Fitting a nanobody to the helices of a COX assembly protein

The site on the COX assembly mitochondrial protein from Triparma laevis mixes aliphatic and aromatic side chains with charged and polar ones on a mostly helical surface. A nanobody has to cover the greasy parts while leaving the polar groups with either water or a partner. All structures and binding outcomes here are computational estimates, and none has been measured.

Target sequence: MSSAADRKDTGRDGRLNYSNQAEHALRKELSEIAKTACKENSVALGDCARKEGILVVFKCRKEKDALNSCLNVFTNEKAFEEYKQKRALELSQK

Starting nanobody: QVQLVESGGGLVQAGGSLRLSCAASGATRDVYFMTWFRQAPGKEREFVAAVVLIVSRTTYLPSVKGRFTISRDNAKNTVYLQMSSLKPEDTAVYYCGGSKSGNVDTESYIKYWGQGTQVTVSS

This is the structural model for those sequences.
């Protein structure tokens, strides 16, 4: 369970602060969660790309937009701050 | 590995309110979304609401939007469905579901199910 993503320190004002290395690892974790959560949208885009070939940019716009909308749930800064809090809570419950 | 237990169902008159609870236990790290579905007698199970557990996002069946609110308490691993302005058409068994997939309105992508709680709305 120990990883660079699990390290944290408390800042001057008592709020949780993670090192730059730990924040990078948490962002990578959140990205992997997003890929898993949005897998069906990614498969749909891939299927469309295989069907349309070089026309993918023009013919698969809806599939690309659906994937981007799904990923945006996870990749904004508010989502990252919420994820940091969730990870801190999980570590405190061990 | 994840157990889901619903509670809070019952009999209520039209216009009334109920709050359903779904408590999750076990290997809950494997669940990114919690959902509510409902099934009326003789009908297929239908999506009602979902919440993303790791960020604050919700989705609703259009016919319940504005009347139902899904929320979560991460410390208790519990999701709630606050139902107001209830109608006889809301009568159903309500099921809590857990999923890794963002296709939360599709029954086949829901990995874990609770046993259900009955909601009956009388006129």
């Amino acid at each position: 369970m120990s990883s660079a993503a699990d390290r944290k320190d408390t800042g001057r004002d008592g709020r949780l602060n993670y090192s730059n290395q730990a924040e990078h690892a948490l962002r990578k974790e959140l990205s992997e969660i997003a890929k898993t959560a949005c897998k069906e949208n990614s498969v749909a885009l891939g299927d469309c790309a295989r069907k349309e070939g070089i026309l993918v940019v023009f013919k698969c716009r809806k599939e690309k937009d659906a994937l981007n909308s799904c990923l945006n749930v996870f990749t904004n800064e508010k989502a990252f701050e919420e994820y940091k809090q969730k990870r801190a809570l999980e570590l405190s419950q061990k | 590995q994840v157990q889901l237990v619903e509670s809070g169902g019952g009999l209520v008159q039209a216009g009334g309110s109920l709050r359903l609870s779904c408590a999750a236990s076990g290997a809950t790290r494997d669940v990114y979304f919690m959902t509510w579905f409902r099934q009326a007698p003789g009908k297929e199970r239908e999506f009602v609401a979902a919440v993303v557990l790791i960020v604050s996002r919700t989705t609703y069946l259009p016919s319940v939007k504005g009347r139902f609110t899904i929320s979560r308490d991460n410390a208790k691993n519990t999701v709630y469905l606050q139902m107001s302005s209830l109608k006889p058409e809301d009568t159903a068994v309500y099921y809590c579901g857990g999923s890794k997939s963002g296709n939360v309105d599709t029954e086949s992508y829901i990995k874990y199910w609770g046993q259900g709680t009955q909601v009956t709305v009388s006129s």

Residues are numbered sequentially along each chain, without an antibody numbering scheme. In the starting model, the binder's Y32 and F33 in CDR1 lie against target A37, with Y32 also reaching I33 and T36. Binder F33, V52 and I54 gather around target F74, while CDR3 meets target T36, A37 and E40. Each design is compared with the running best, initially this starting sequence.

R29V, in CDR1, scores below the running best. The binder's arginine has no persistent target contact, yet with valine the complex cannot be placed with confidence. The contacts do not explain the loss, and the replacement is dropped.

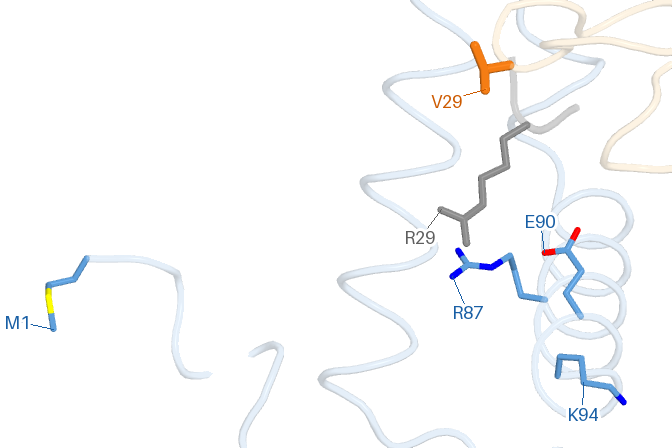
R29V near target M1, R87, E90 and K94, with the old side chain in gray, the new one in orange and target residues in blue. The close-ups each come from a single predicted structure, whose polar contacts are dashed; the description keeps to bonds found in a majority of the models.

R29G also ranks worse and leaves the binding arrangement uncertain. Since neither a branched side chain nor the absence of one substitutes for arginine, it may contribute indirectly, through loop shape or overall charge. R29 stays.

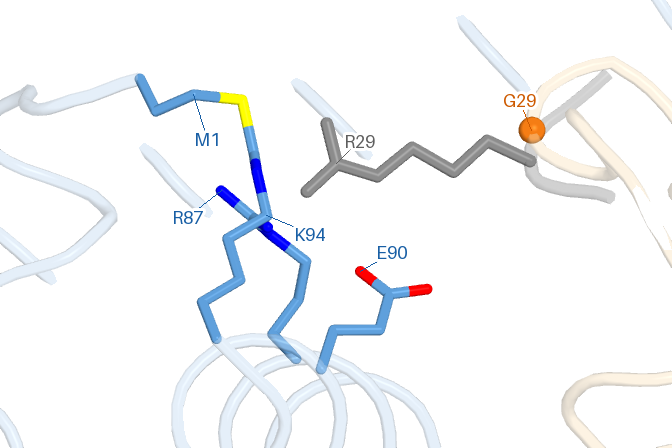
R29G laid onto the earlier design's pose, with target M1, R87, E90 and K94.

G102A, in CDR3, is predicted to be strongly advantageous. Glycine makes a backbone-to-backbone hydrogen bond with target A37, and alanine keeps it. Alanine allows fewer backbone conformations, so a plausible reading is that it steadies the loop in a shape suited to this bond. This design becomes the running best.

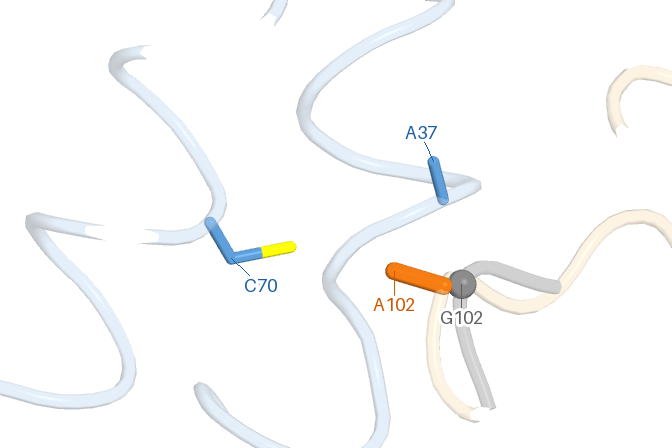
G102A with target A37 and C70.

I54R, in CDR2, scores far below that design. Isoleucine rests against target I33, F74 and K86, whereas the arginine variant has no reliable modelled placement. A positive charge probably fits poorly between hydrophobic side chains and next to a lysine, and I54 is retained.

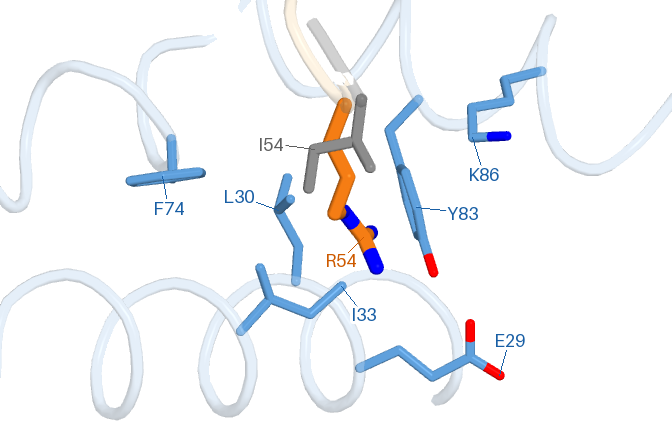
I54R laid onto the earlier design's pose, with target E29, L30, I33, F74, Y83 and K86.

S101G, in CDR3, is predicted to be very damaging. The serine hydrogen-bonds to target E40, and without it no dependable complex emerges. Glycine removes the hydroxyl and loosens the backbone, either of which could unsettle this part of the interface.

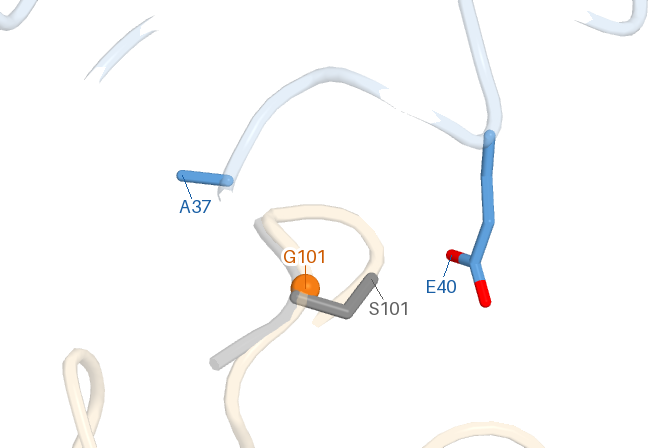
S101G with target A37 and E40.

S101R likewise ranks far worse. Arginine could in principle pair with target E40, but the serine's hydrogen bond gives way to an uncertain binding arrangement. Taken with the glycine result, this suggests that the position needs a short polar group and that opposite charge alone is insufficient. S101 stays.

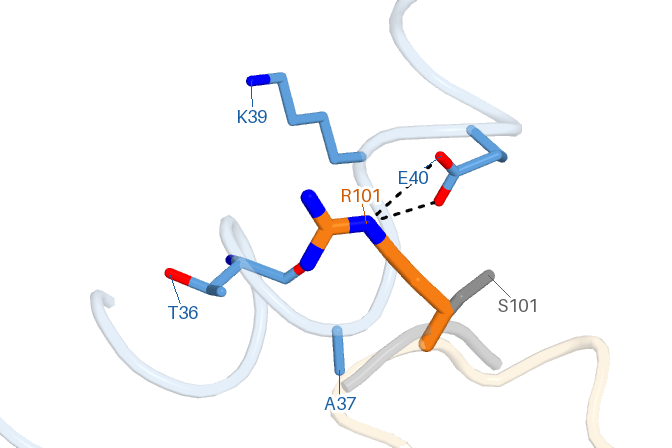
S101R with target T36, A37, K39 and E40.

Y32P, in CDR1, scores below the running best. The tyrosine covers target I33 and T36, while proline makes no lasting contact. Losing the broad ring probably uncovers this stretch of helix, and proline may also distort the loop, so tyrosine is kept.

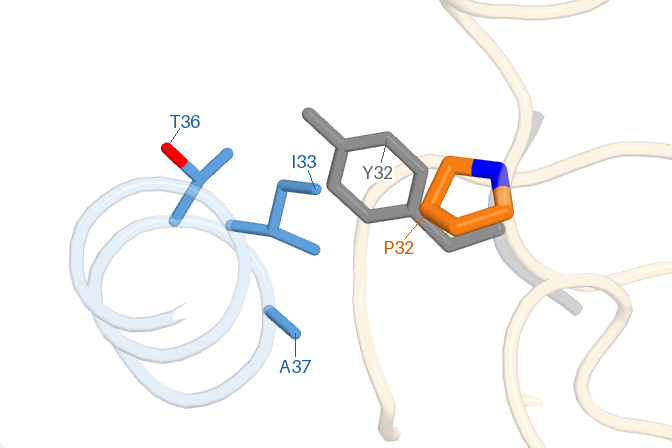
Y32P with target I33, T36 and A37.

With V55F, in CDR2, the design ranks worse. Valine touches target A79, and phenylalanine extends that contact to V73 and F74. However, binder V52 loses its contact with target F74, and binder S56 loses its hydrogen bonds to target E82. The larger ring seems to win its contacts at its neighbours' expense, and it is not carried forward.

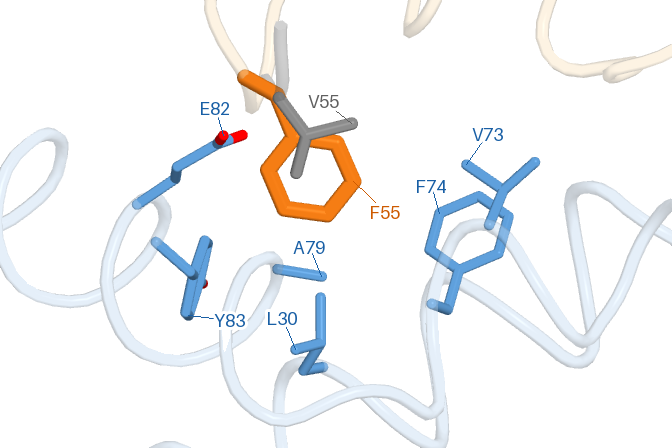
V55F with target L30, V73, F74, A79, E82 and Y83.

M34V, in CDR1, scores above the running best. Neither side chain is in regular contact with the target, but elsewhere binder R72 gains a salt bridge to target E82, and binder A75 gains a backbone hydrogen bond to target Q93. This position usually points into a nanobody's core, so valine may change how the loops are supported. The running best now carries M34V/G102A.

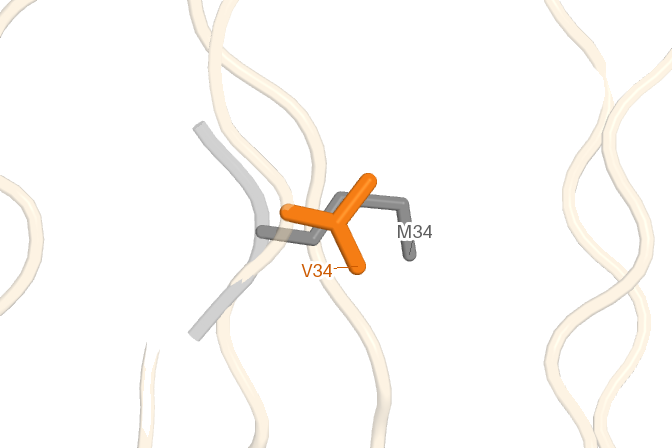
M34V, with no target residue close enough to be drawn.

V52N, in CDR2, ranks far better. Asparagine lies against target F74 just as valine does, and binder A102 now also nestles against target A37. Meanwhile, binder S56 gives up its hydrogen bonds to target E82, and binder R57 leaves target V73. The flat amide may suit the aromatic ring or let the loops settle differently, though the contacts do not fully account for so large a gain. The replacement joins the running best.

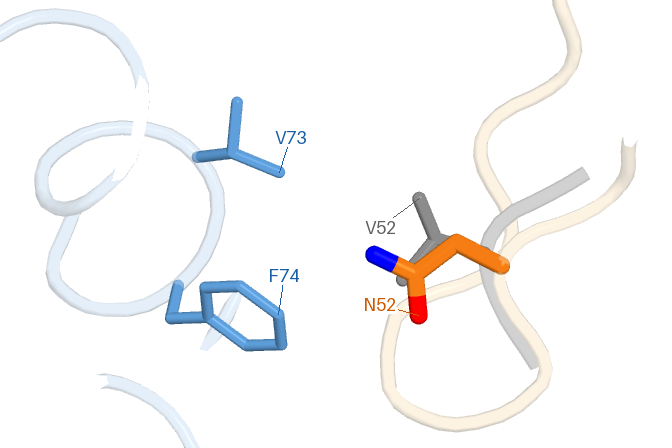
V52N with target V73 and F74.

I54V is predicted to be tolerated, ranking about level with the running best. Isoleucine at this stage touches target I33, F74 and Y83, and valine reaches the same residues. In light of the arginine result, a branched hydrophobic side chain appears to matter more than its exact length. With no clear gain, I54 stays.

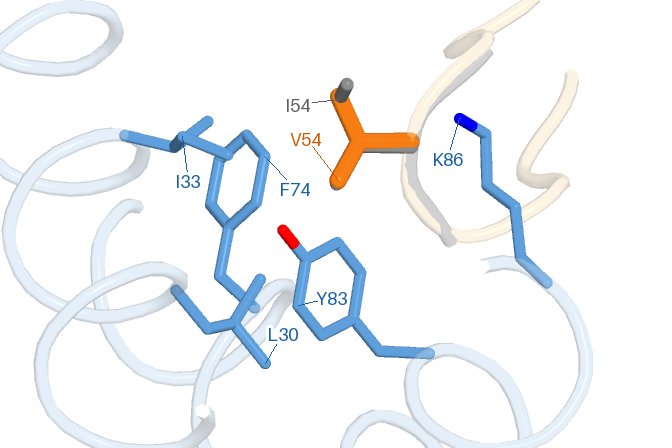
I54V with target L30, I33, F74, Y83 and K86.

F33L, in CDR1, scores far below the running best. The binder's phenylalanine spans target A37 and F74, whereas leucine holds on to neither, and binder N52 also loses F74. Binder Y32 picks up target A37 and binder A102 picks up F74, apparently without compensating. Hydrophobicity alone seems insufficient here, and the replacement is dropped.

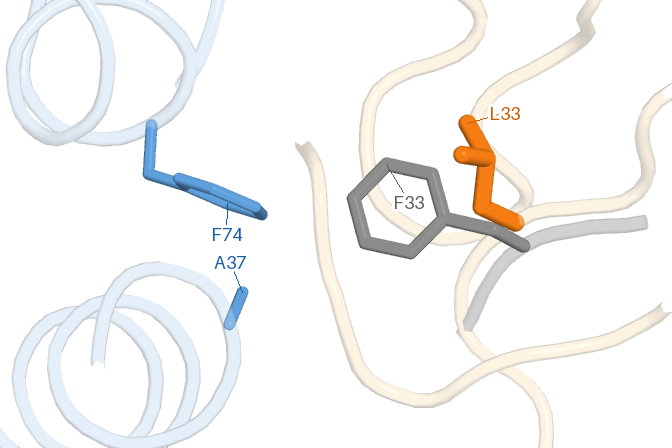
F33L with target A37 and F74.

F33W is also predicted to be severely damaging. Tryptophan loses target A37 and only grazes F74, while binder N52 and A102 lose their side-chain packing against F74 and A37, respectively. New contacts from binder Y32 to target A37 and binder R57 to target V73 do not rescue the design. The larger ring system probably cannot sit where phenylalanine does, so F33 remains.

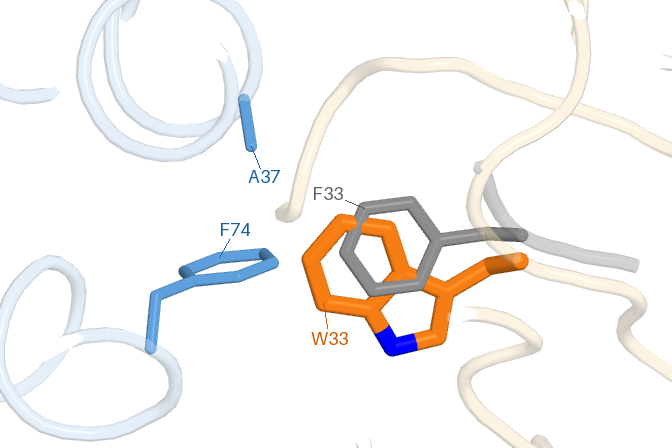
F33W with target A37 and F74.

S56G, in CDR2, leaves the ranking essentially unchanged. By now the serine only brushes target E82, and glycine has no consistent contact. Binder R72 forms a salt bridge with E82 and binder A75 meets target L89 and Q93, while binder F33 loses target F74. These shifts may offset one another, and the serine side chain appears dispensable in this setting. The running best keeps S56.

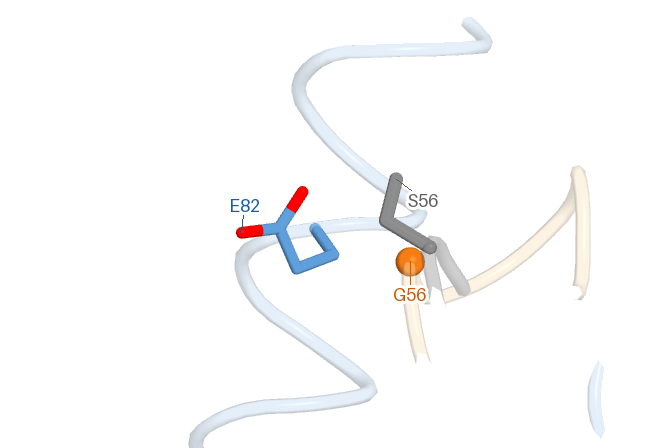
S56G with target E82.

L53P, in CDR2, ranks far worse. Both leucine and proline make only glancing contact with target K86, but the adjacent binder N52 loses target F74, while binder Y32 gains target A37. Proline restricts the backbone and removes an amide hydrogen, so it probably reshapes the loop that presents N52 and I54. Leucine is retained.

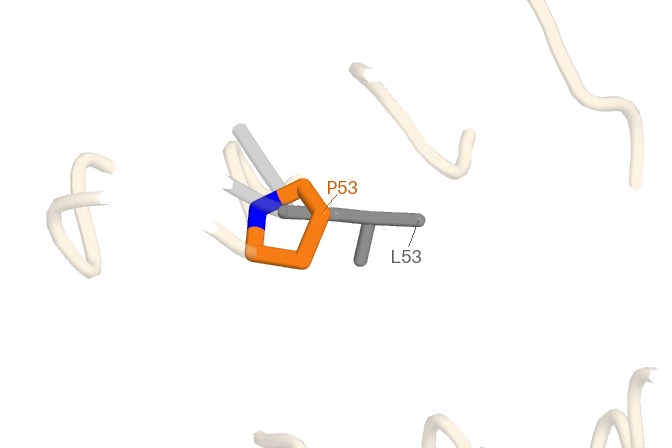
L53P, with no target residue close enough to be drawn.

F33V scores below the running best. Valine keeps neither of the phenylalanine's contacts with target A37 and F74. Other binder residues gain contacts, R57 with target V73, A102 with F74 and N103 through a hydrogen bond to E40, and binder N52 keeps its own. That may explain why the penalty is milder than with leucine or tryptophan, but none of these side chains matches the fit of phenylalanine.

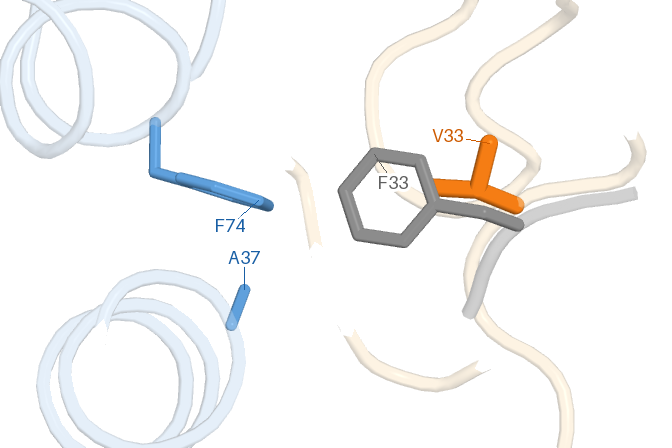
F33V with target A37 and F74.

The best design overall is M34V/V52N/G102A, which ranks far better than the start and has a confidently predicted interface.

Final sequence: QVQLVESGGGLVQAGGSLRLSCAASGATRDVYFVTWFRQAPGKEREFVAAVNLIVSRTTYLPSVKGRFTISRDNAKNTVYLQMSSLKPEDTAVYYCGGSKSANVDTESYIKYWGQGTQVTVSS

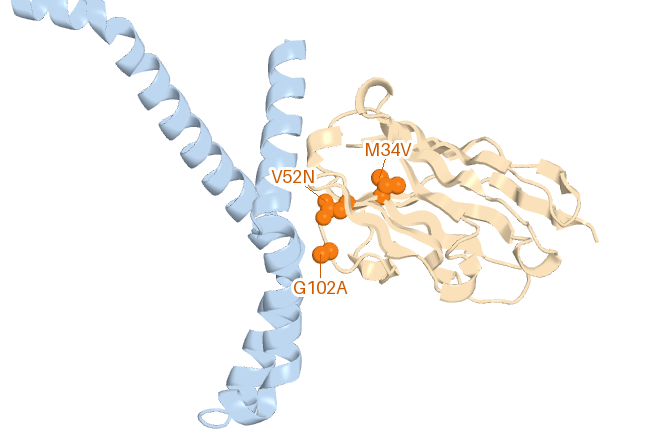
The whole final complex, with the target in pale blue, the binder in pale orange and the side chains that differ from the start as orange spheres.

The predictions favor a binder that surrounds target F74 with closely fitted side chains. That means phenylalanine at binder position 33, which also reaches target A37, and asparagine at 52. Position 54 suits isoleucine or valine against target I33, F74 and Y83, and position 55 suits a compact valine against F74 and A79. Binder Y32 supplies a broad ring over target I33 and T36.

In CDR3, the favored pairing is a short hydroxyl side chain at 101 for target E40 and alanine at 102, which both touches target A37 and hydrogen-bonds to its backbone. The final model also places binder K100 against target T36 and Y109 against E40, with a hydrogen bond from binder N103 to target N41 and a salt bridge from binder R57 to target E82, although none of these binder positions is tested by replacement. Away from direct contact, the predictions prefer valine at 34 and the original arginine at 29.

They disfavor arginine at binder position 54, glycine or arginine at 101, proline at 32 or 53, an aromatic ring at 55, and the smaller or larger substitutes tried for F33. On this target, added bulk or new contacts are not expected to help when they disturb the fit around F74 and A37.